The surface this binder covers on threonine--tRNA ligase from Bacteroidota is made up of parts of helices, several strands and the loops beside them. The target sequence may be just one domain of the enzyme, and the binder is a 66-residue helical minibinder.

Target sequence: MLEHYAGKFPLWISPLQVKILPISDKFMDYCKEILTQLNSKGIRAEIDDRSEKIGRKIRDTELAHIPYMFVVGEKEMNEKAVSLRIQGKGDQGSIPVSEIIADMKKSILERI

Starting binder: SNNPKTPADEADDATLDRIDANLHKLYMLAQRNGASPEVLRRILELLEIVAEIEEALKARRAARHQ

Predicted starting complex, target first:
Amino acid sequence: MLEHYAGKFPLWISPLQVKILPISDKFMDYCKEILTQLNSKGIRAEIDDRSEKIGRKIRDTELAHIPYMFVVGEKEMNEKAVSLRIQGKGDQGSIPVSEIIADMKKSILERI
Amino acid sequence: SNNPKTPADEADDATLDRIDANLHKLYMLAQRNGASPEVLRRILELLEIVAEIEEALKARRAARHQ
């Protein structure tokens, strides 16, 4: 199994599936809204609400091998989206939260 | 940890903090003014690189006190 996990975990088995990273504190309410949506769908998620630089949060999330990283700025908040990075696939761009949740639920259900 | 910084360490840290703060300001300015997703992504990459440099400096300081 280790040779199949070059620093990444399958979504359905991961103890933490999503890390939500606000660019600044002003997006925290939106991040909490996202967290509520994810939890309501059985998706294990956390907000990185530390008073830490966004670059540090990004690196820490990558080193923790968390499958999905949501980066949230003003555009994302206004568009009900996130800037999505998927471990092993990289930057996916700004994607509506509803679309991401639908894709994640499918992946978890199929154990992929 | 409790390893005191040298004056050079403090200067390097201050420089990285200024760069990080300015890149963060640039990201917010760019996003507010409708910069493309590609531009915003590249600014985030620069913020990540600053964190990588900070991490490397901390590792070298730790090695000095071995």

Nothing was measured in a lab: the structures and the effect of each mutation are all computed predictions. Each variant is built on the best design so far and compared with it.

## Variant 1: Y27T

Note that Y27T is expected to weaken the complex with the target. It replaces a large aromatic side chain on the binder's first helix with a small, branched one. Neither the starting design nor the variant can be placed reliably on the target, so contacts don't explain the drop. Y27 stays.

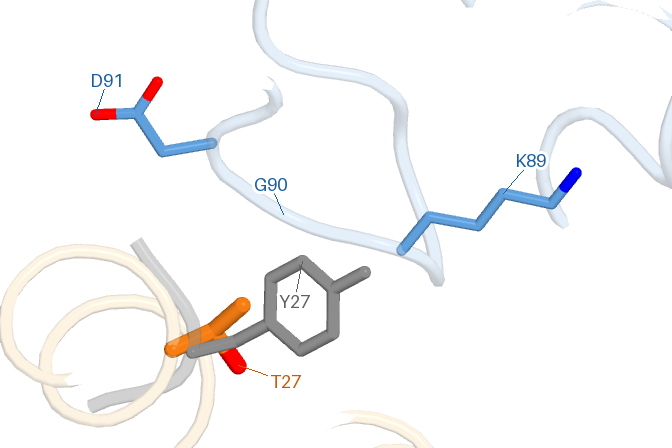
Y27T, with the old binder laid onto the new pose, showing the old side chain in gray, the new one in orange and target K89, G90 and D91 in blue. Each close-up shows one of several predicted models, with close polar atoms joined by dashes; the text counts only contacts that most of the models share.

## Variant 2: D17W and R41Y

If you make D17W and R41Y in this binder, predicted binding goes down. Each helix trades a charged residue for an aromatic one. There is still no trustworthy pose to interpret, and the two effects can't be separated. Both mutations are dropped.

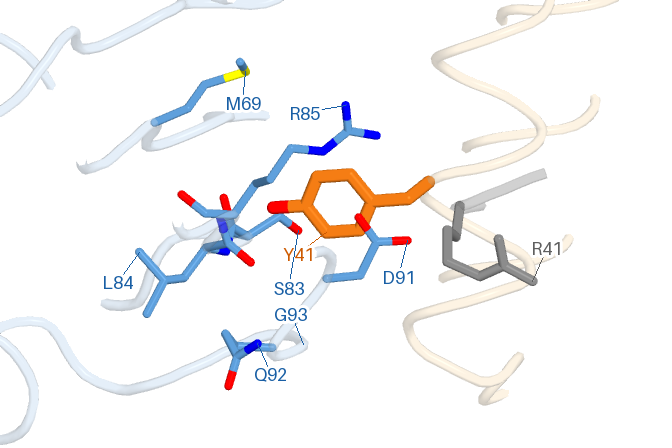
R41Y, shown with target residues including M69, S83, R85 and D91.

## Variant 3: A51D

With A51D, the binder likely ranks below the best design so far in predicted binding. Aspartate generally suits a helix less well than alanine, which could matter here in the second helix, but with both poses uncertain there are no contacts to go on. A51 stays.

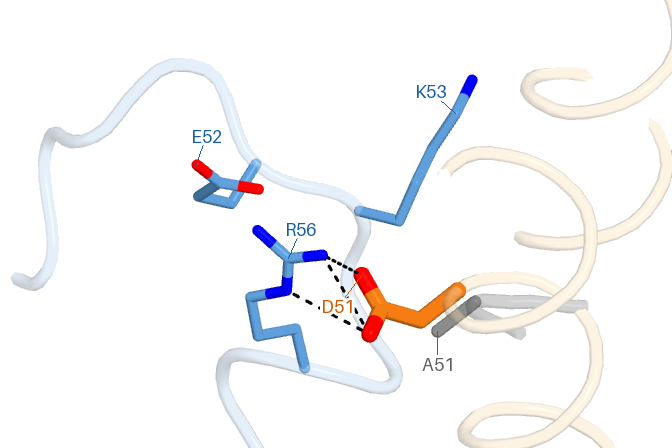
A51D, with the old binder laid onto the new pose, beside target E52, K53 and R56.

## Variant 4: K58E

It seems from the prediction that the K58E variant binds the target far more strongly than the best design so far. The binder now takes a well-defined pose, in which E58 on its second helix forms a salt bridge with target R56.

Target R56 sits in a basic stretch along with K53 and R59. A lysine facing that stretch would plausibly be repelled, whereas a glutamate complements it. K58E is carried forward.

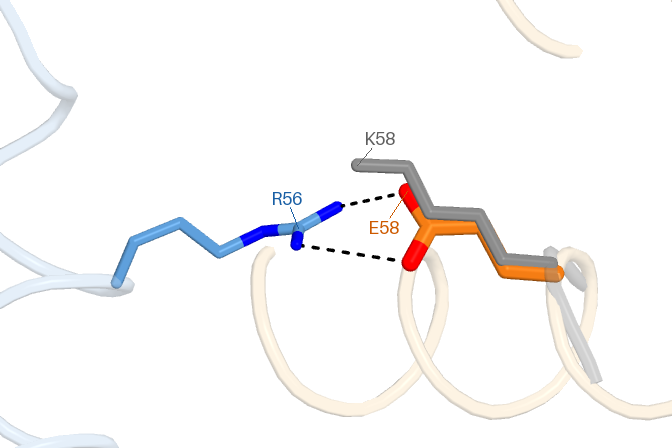
K58E, shown with target R56.

## Variant 5: E54D

Taken on its own, E54D appears to strongly disfavor modelled binding. Binder E54, one helical turn from E58, forms salt bridges with target K53 and R56, and with aspartate there the pose becomes uncertain.

The charge is unchanged, but the side chain is one methylene shorter. My reading is that the carboxylate needs glutamate's reach to engage these partners, though aspartate's lower helix propensity may contribute. E54 stays.

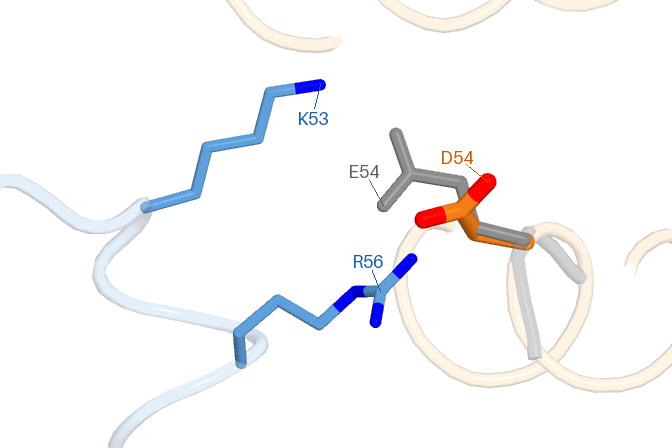
E54D, laid onto the earlier design's pose, with target K53 and R56.

## Variant 6: E54H and E58R

E54H and E58R together are expected to weaken the complex greatly. They remove both glutamates that pair with target R56, along with the bridge to target K53, and no dependable pose remains.

Histidine is mostly neutral and arginine is positive, so the result fits a need for negative charge here, although it doesn't tell you how much each mutation costs. Neither is kept.

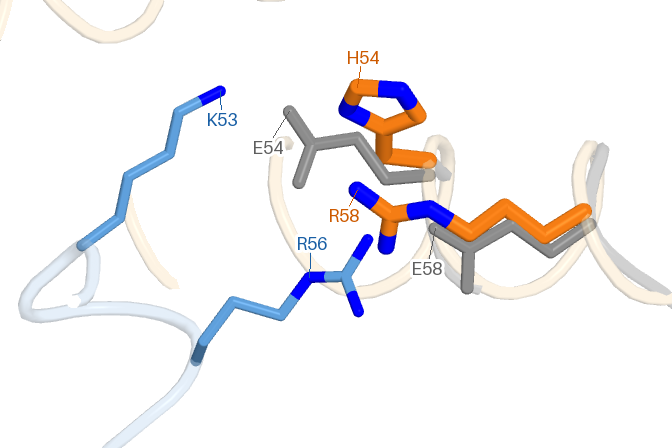
E54H and E58R, laid onto the earlier design's pose, with target K53 and R56.

## Variant 7: A51D on the K58E background

If you make A51D now that E58 is in place, predicted binding falls sharply. This time there are contacts to read: binder A51 nestles against G55, R56 and R59 on a target helix. The aspartate variant has no clear placement.

Two nearby arginines might seem to invite an acid. However, an alanine facing a glycine lets two helices approach very closely, and there is probably no room for a carboxylate and the water it needs. A51 stays.

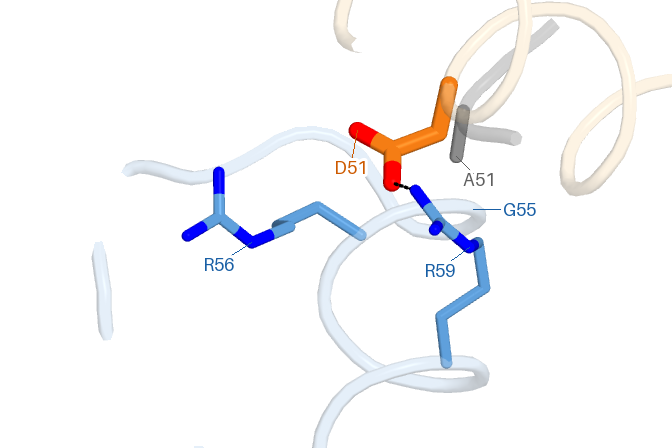
A51D, shown with target G55, R56 and R59.

## Variant 8: M28D

With M28D, the design is predicted to rank below the best design so far as a binder. M28 on the binder's first helix rests against target F27, while D28 makes no consistent contact. The pose remains well defined, and binder H24 gains a contact with target I54, but that doesn't make up the difference.

Methionine's flexible, nonpolar side chain suits an aromatic ring, and a short, charged one likely can't replace that packing. M28 stays.

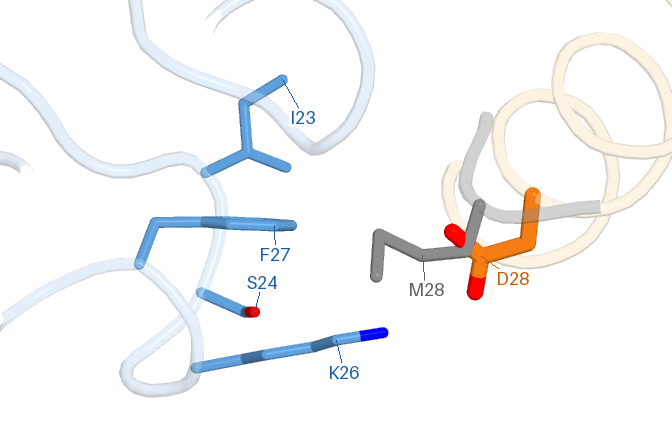
M28D, shown with target I23, S24, K26 and F27.

## Variant 9: Y27W

In the model, the Y27W variant seems to bind much less strongly than the best design so far. Binder Y27 lies against I23 in a target loop, and with tryptophan the binder loses its defined position.

The larger ring may not fit, or the tyrosine hydroxyl may matter in a way the contacts don't show. Threonine also does worse, on the starting background, so neither the smaller nor the larger replacement helps. Y27 stays.

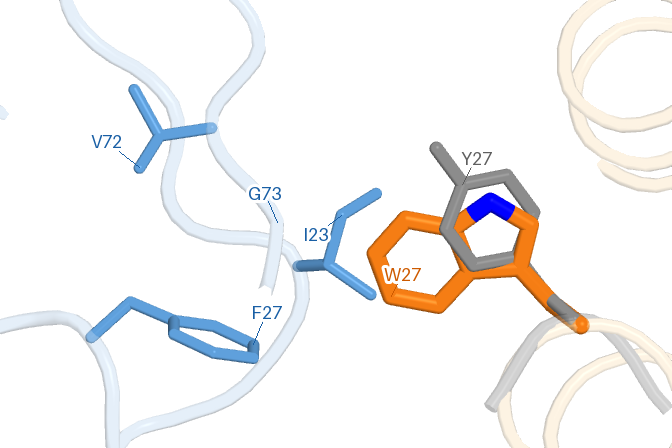
Y27W, laid onto the earlier design's pose, with target I23, F27, V72 and G73.

## Variant 10: E55K

By itself, E55K appears to count heavily against predicted binding. Binder E55, on the second helix, lies along target R59 and forms a salt bridge with it, though it also sits near the like-charged target D60. The lysine variant can't be placed with confidence.

Reversing the charge could ease the repulsion from target D60, but pairing with the arginine apparently matters much more. E55 stays.

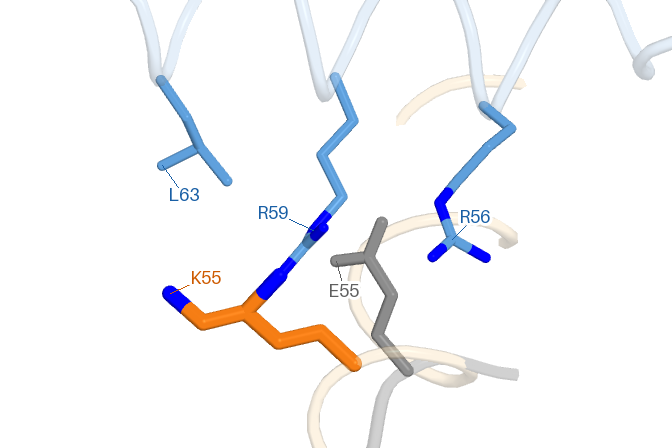
E55K, shown with target R56, R59 and L63.

## Variant 11: H24I and A51D

Note that H24I plus A51D is expected to leave the complex much weaker. Binder H24, on the first helix, hydrogen-bonds to the backbone of target I23, and binder A51 fits against target G55, R56 and R59. The double mutant has no reliable pose.

An isoleucine side chain can't make that hydrogen bond. Still, A51D alone already causes a large drop, so you learn little about H24I. Both are discarded.

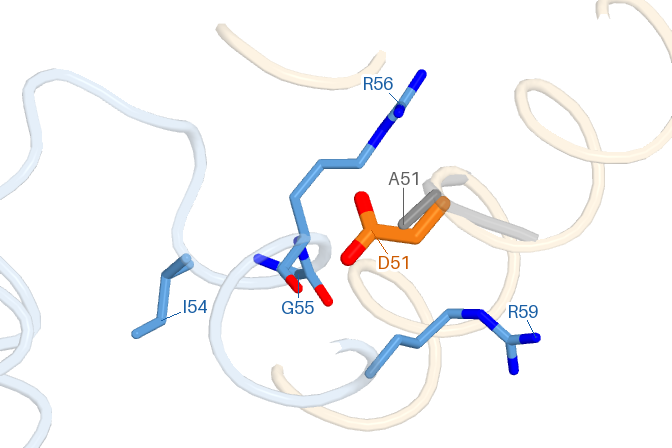
A51D, with the variant laid onto the earlier design's pose, beside target I54, G55, R56 and R59.

## Variant 12: P37H

If you make P37H in this binder, computed binding goes up substantially. P37, early in the binder's second helix, has no lasting contact with the target. H37 hydrogen-bonds to target D91 and sits against D91 and G93 in the target's strand region.

Histidine offers reach and a hydrogen-bond donor that proline lacks. It plausibly anchors this end of the helix while the glutamates hold the other. P37H is carried forward alongside K58E.

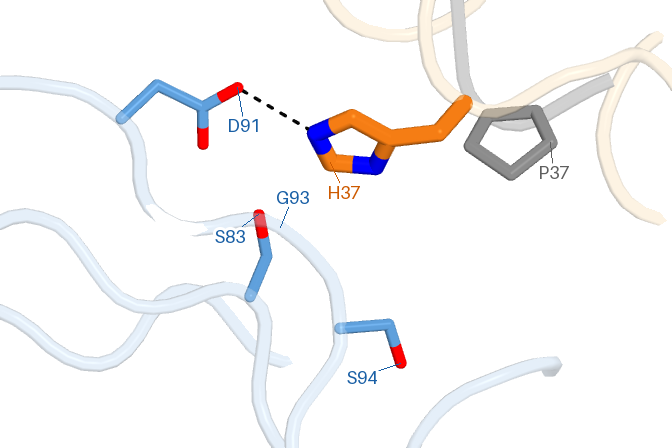
P37H, shown with target S83, D91, G93 and S94.

## Variant 13: L16M and L44N

With L16M and L44N, the binder likely ranks far below the best design so far in predicted binding. Binder L16, on the first helix, makes no regular target contact, while L44, on the second, just grazes target I23, I54's neighbor in the helix face I58, V71 and R85. After the mutations the pose is uncertain.

I would suspect L44N, which puts a polar amide against a mostly hydrophobic patch. Neither mutation is tested alone, though, and L16M could affect the binder's own fold. Both leucines stay.

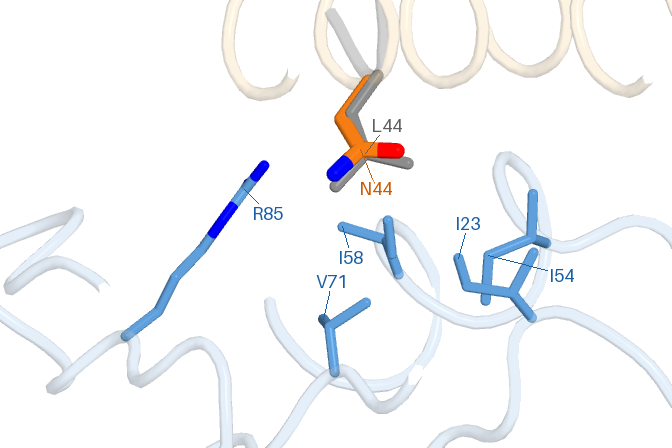
L44N, laid onto the earlier design's pose, with target I23, I54, I58, V71 and R85.

## Variant 14: Q31A and E48V

The variant with Q31A and E48V seems, as modelled, to bind more strongly than the best design so far. On the binder's first helix, Q31 hydrogen-bonds to target E76 and to the backbone of target E74 and K75, whereas A31 only brushes E74.

On the second helix, E48 touches target I58 and forms a salt bridge with target R85, but also sits close to the negative target E62. V48 keeps the I58 contact and adds one with target R59. Elsewhere, binder H37 gains contact with target S94, binder L40 with target K75, and binder L44 with target V71. Binder E55 is also no longer close to target D60.

So the design improves despite giving up hydrogen bonds and a salt bridge. Smaller side chains and less charge repulsion may let the surfaces settle together, though neither mutation can be credited alone. Both are carried forward.

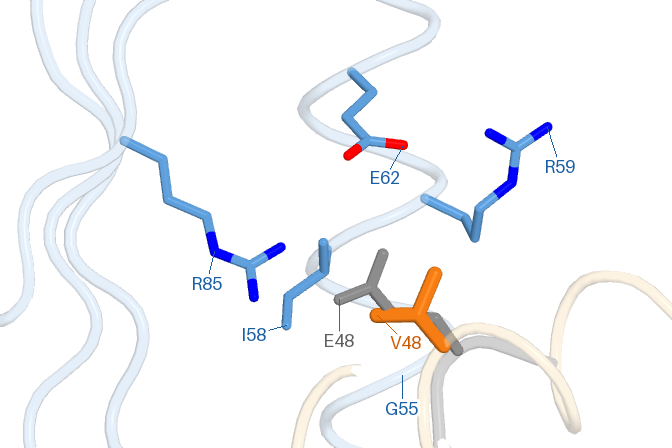
E48V, shown with target G55, I58, R59, E62 and R85.

## Variant 15: A51K

Taken alone, A51K appears highly unfavorable for predicted binding. Binder A51 sits against target G55 and R56, and with lysine no convincing pose emerges.

Repulsion from the target's arginines may play a part, but aspartate does badly here too. With both charges disfavored, the simplest inference is that the site needs a small, uncharged side chain. A51 stays.

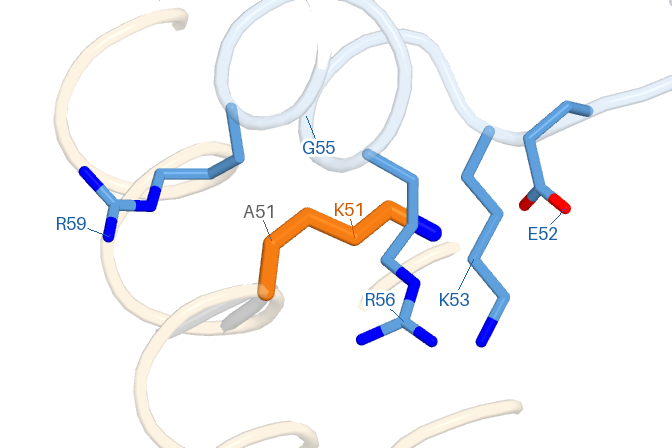
A51K, laid onto the earlier design's pose, with target E52, K53, G55, R56 and R59.

## Variant 16: E55D

E55D is expected to leave the strength of the complex about unchanged. Binder D55 keeps the packing and salt bridge with target R59 and adds a bridge to target R56. Binder A51 gains a backbone hydrogen bond to target R56 and a contact with R59, but loses G55. Binder L47 and V48 lose their contacts with target I54 and R59, respectively.

The gains and losses seem to cancel. Unlike position 54, this position accepts the shorter acid, suggesting that charge matters more than length here. With no clear gain, E55 stays.

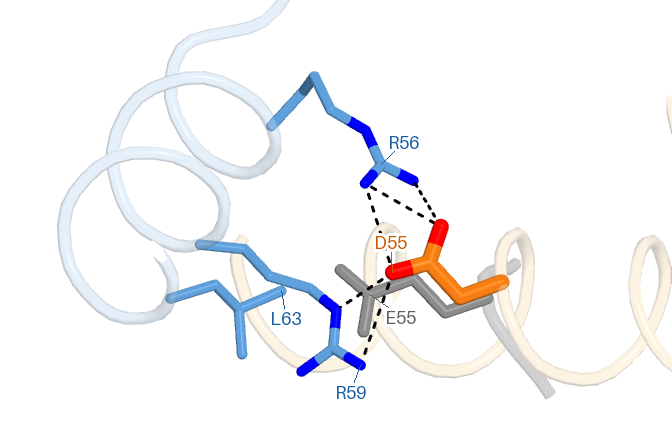
E55D, shown with target R56, R59 and L63.

## What this target wants from a binder

The best design overall is variant 14, which carries Q31A, P37H, E48V and K58E. It is predicted to bind far better than the start, with a confidently modelled interface.

Final binder: SNNPKTPADEADDATLDRIDANLHKLYMLAARNGASHEVLRRILELLVIVAEIEEALEARRAARHQ

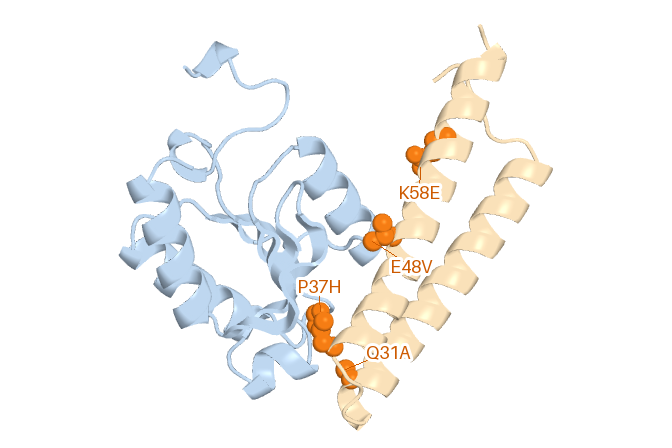
The whole final complex, with the target in pale blue, the binder in pale orange and the side chains that differ from the start as orange spheres.

The predictions favor an acidic face opposite target K53, R56 and R59. Binder D17 and E54 pair with K53, E54 and E58 with R56, and E52 and E55 with R59. Glutamate is preferred at binder position 54, while either acid serves at 55.

Beside those charges, they favor close nonpolar packing: alanine at binder position 51 against target G55 and R56, and binder L44, L47 and V48 over the patch formed by target I54, I58 and V71. The support for V48 comes only in combination with A31.

Around the edges, they favor histidine at binder position 37, hydrogen-bonded to target D91, and keeping binder Y27 and M28 against target I23 and F27. Binder H24 also hydrogen-bonds to the backbone of target I23, though its contribution is not isolated.

On the binder, the predictions argue against positive charge at 55 or 58, a larger, charged residue at 51, an acid at 28, threonine or tryptophan at 27 and, less certainly, a polar residue at 44.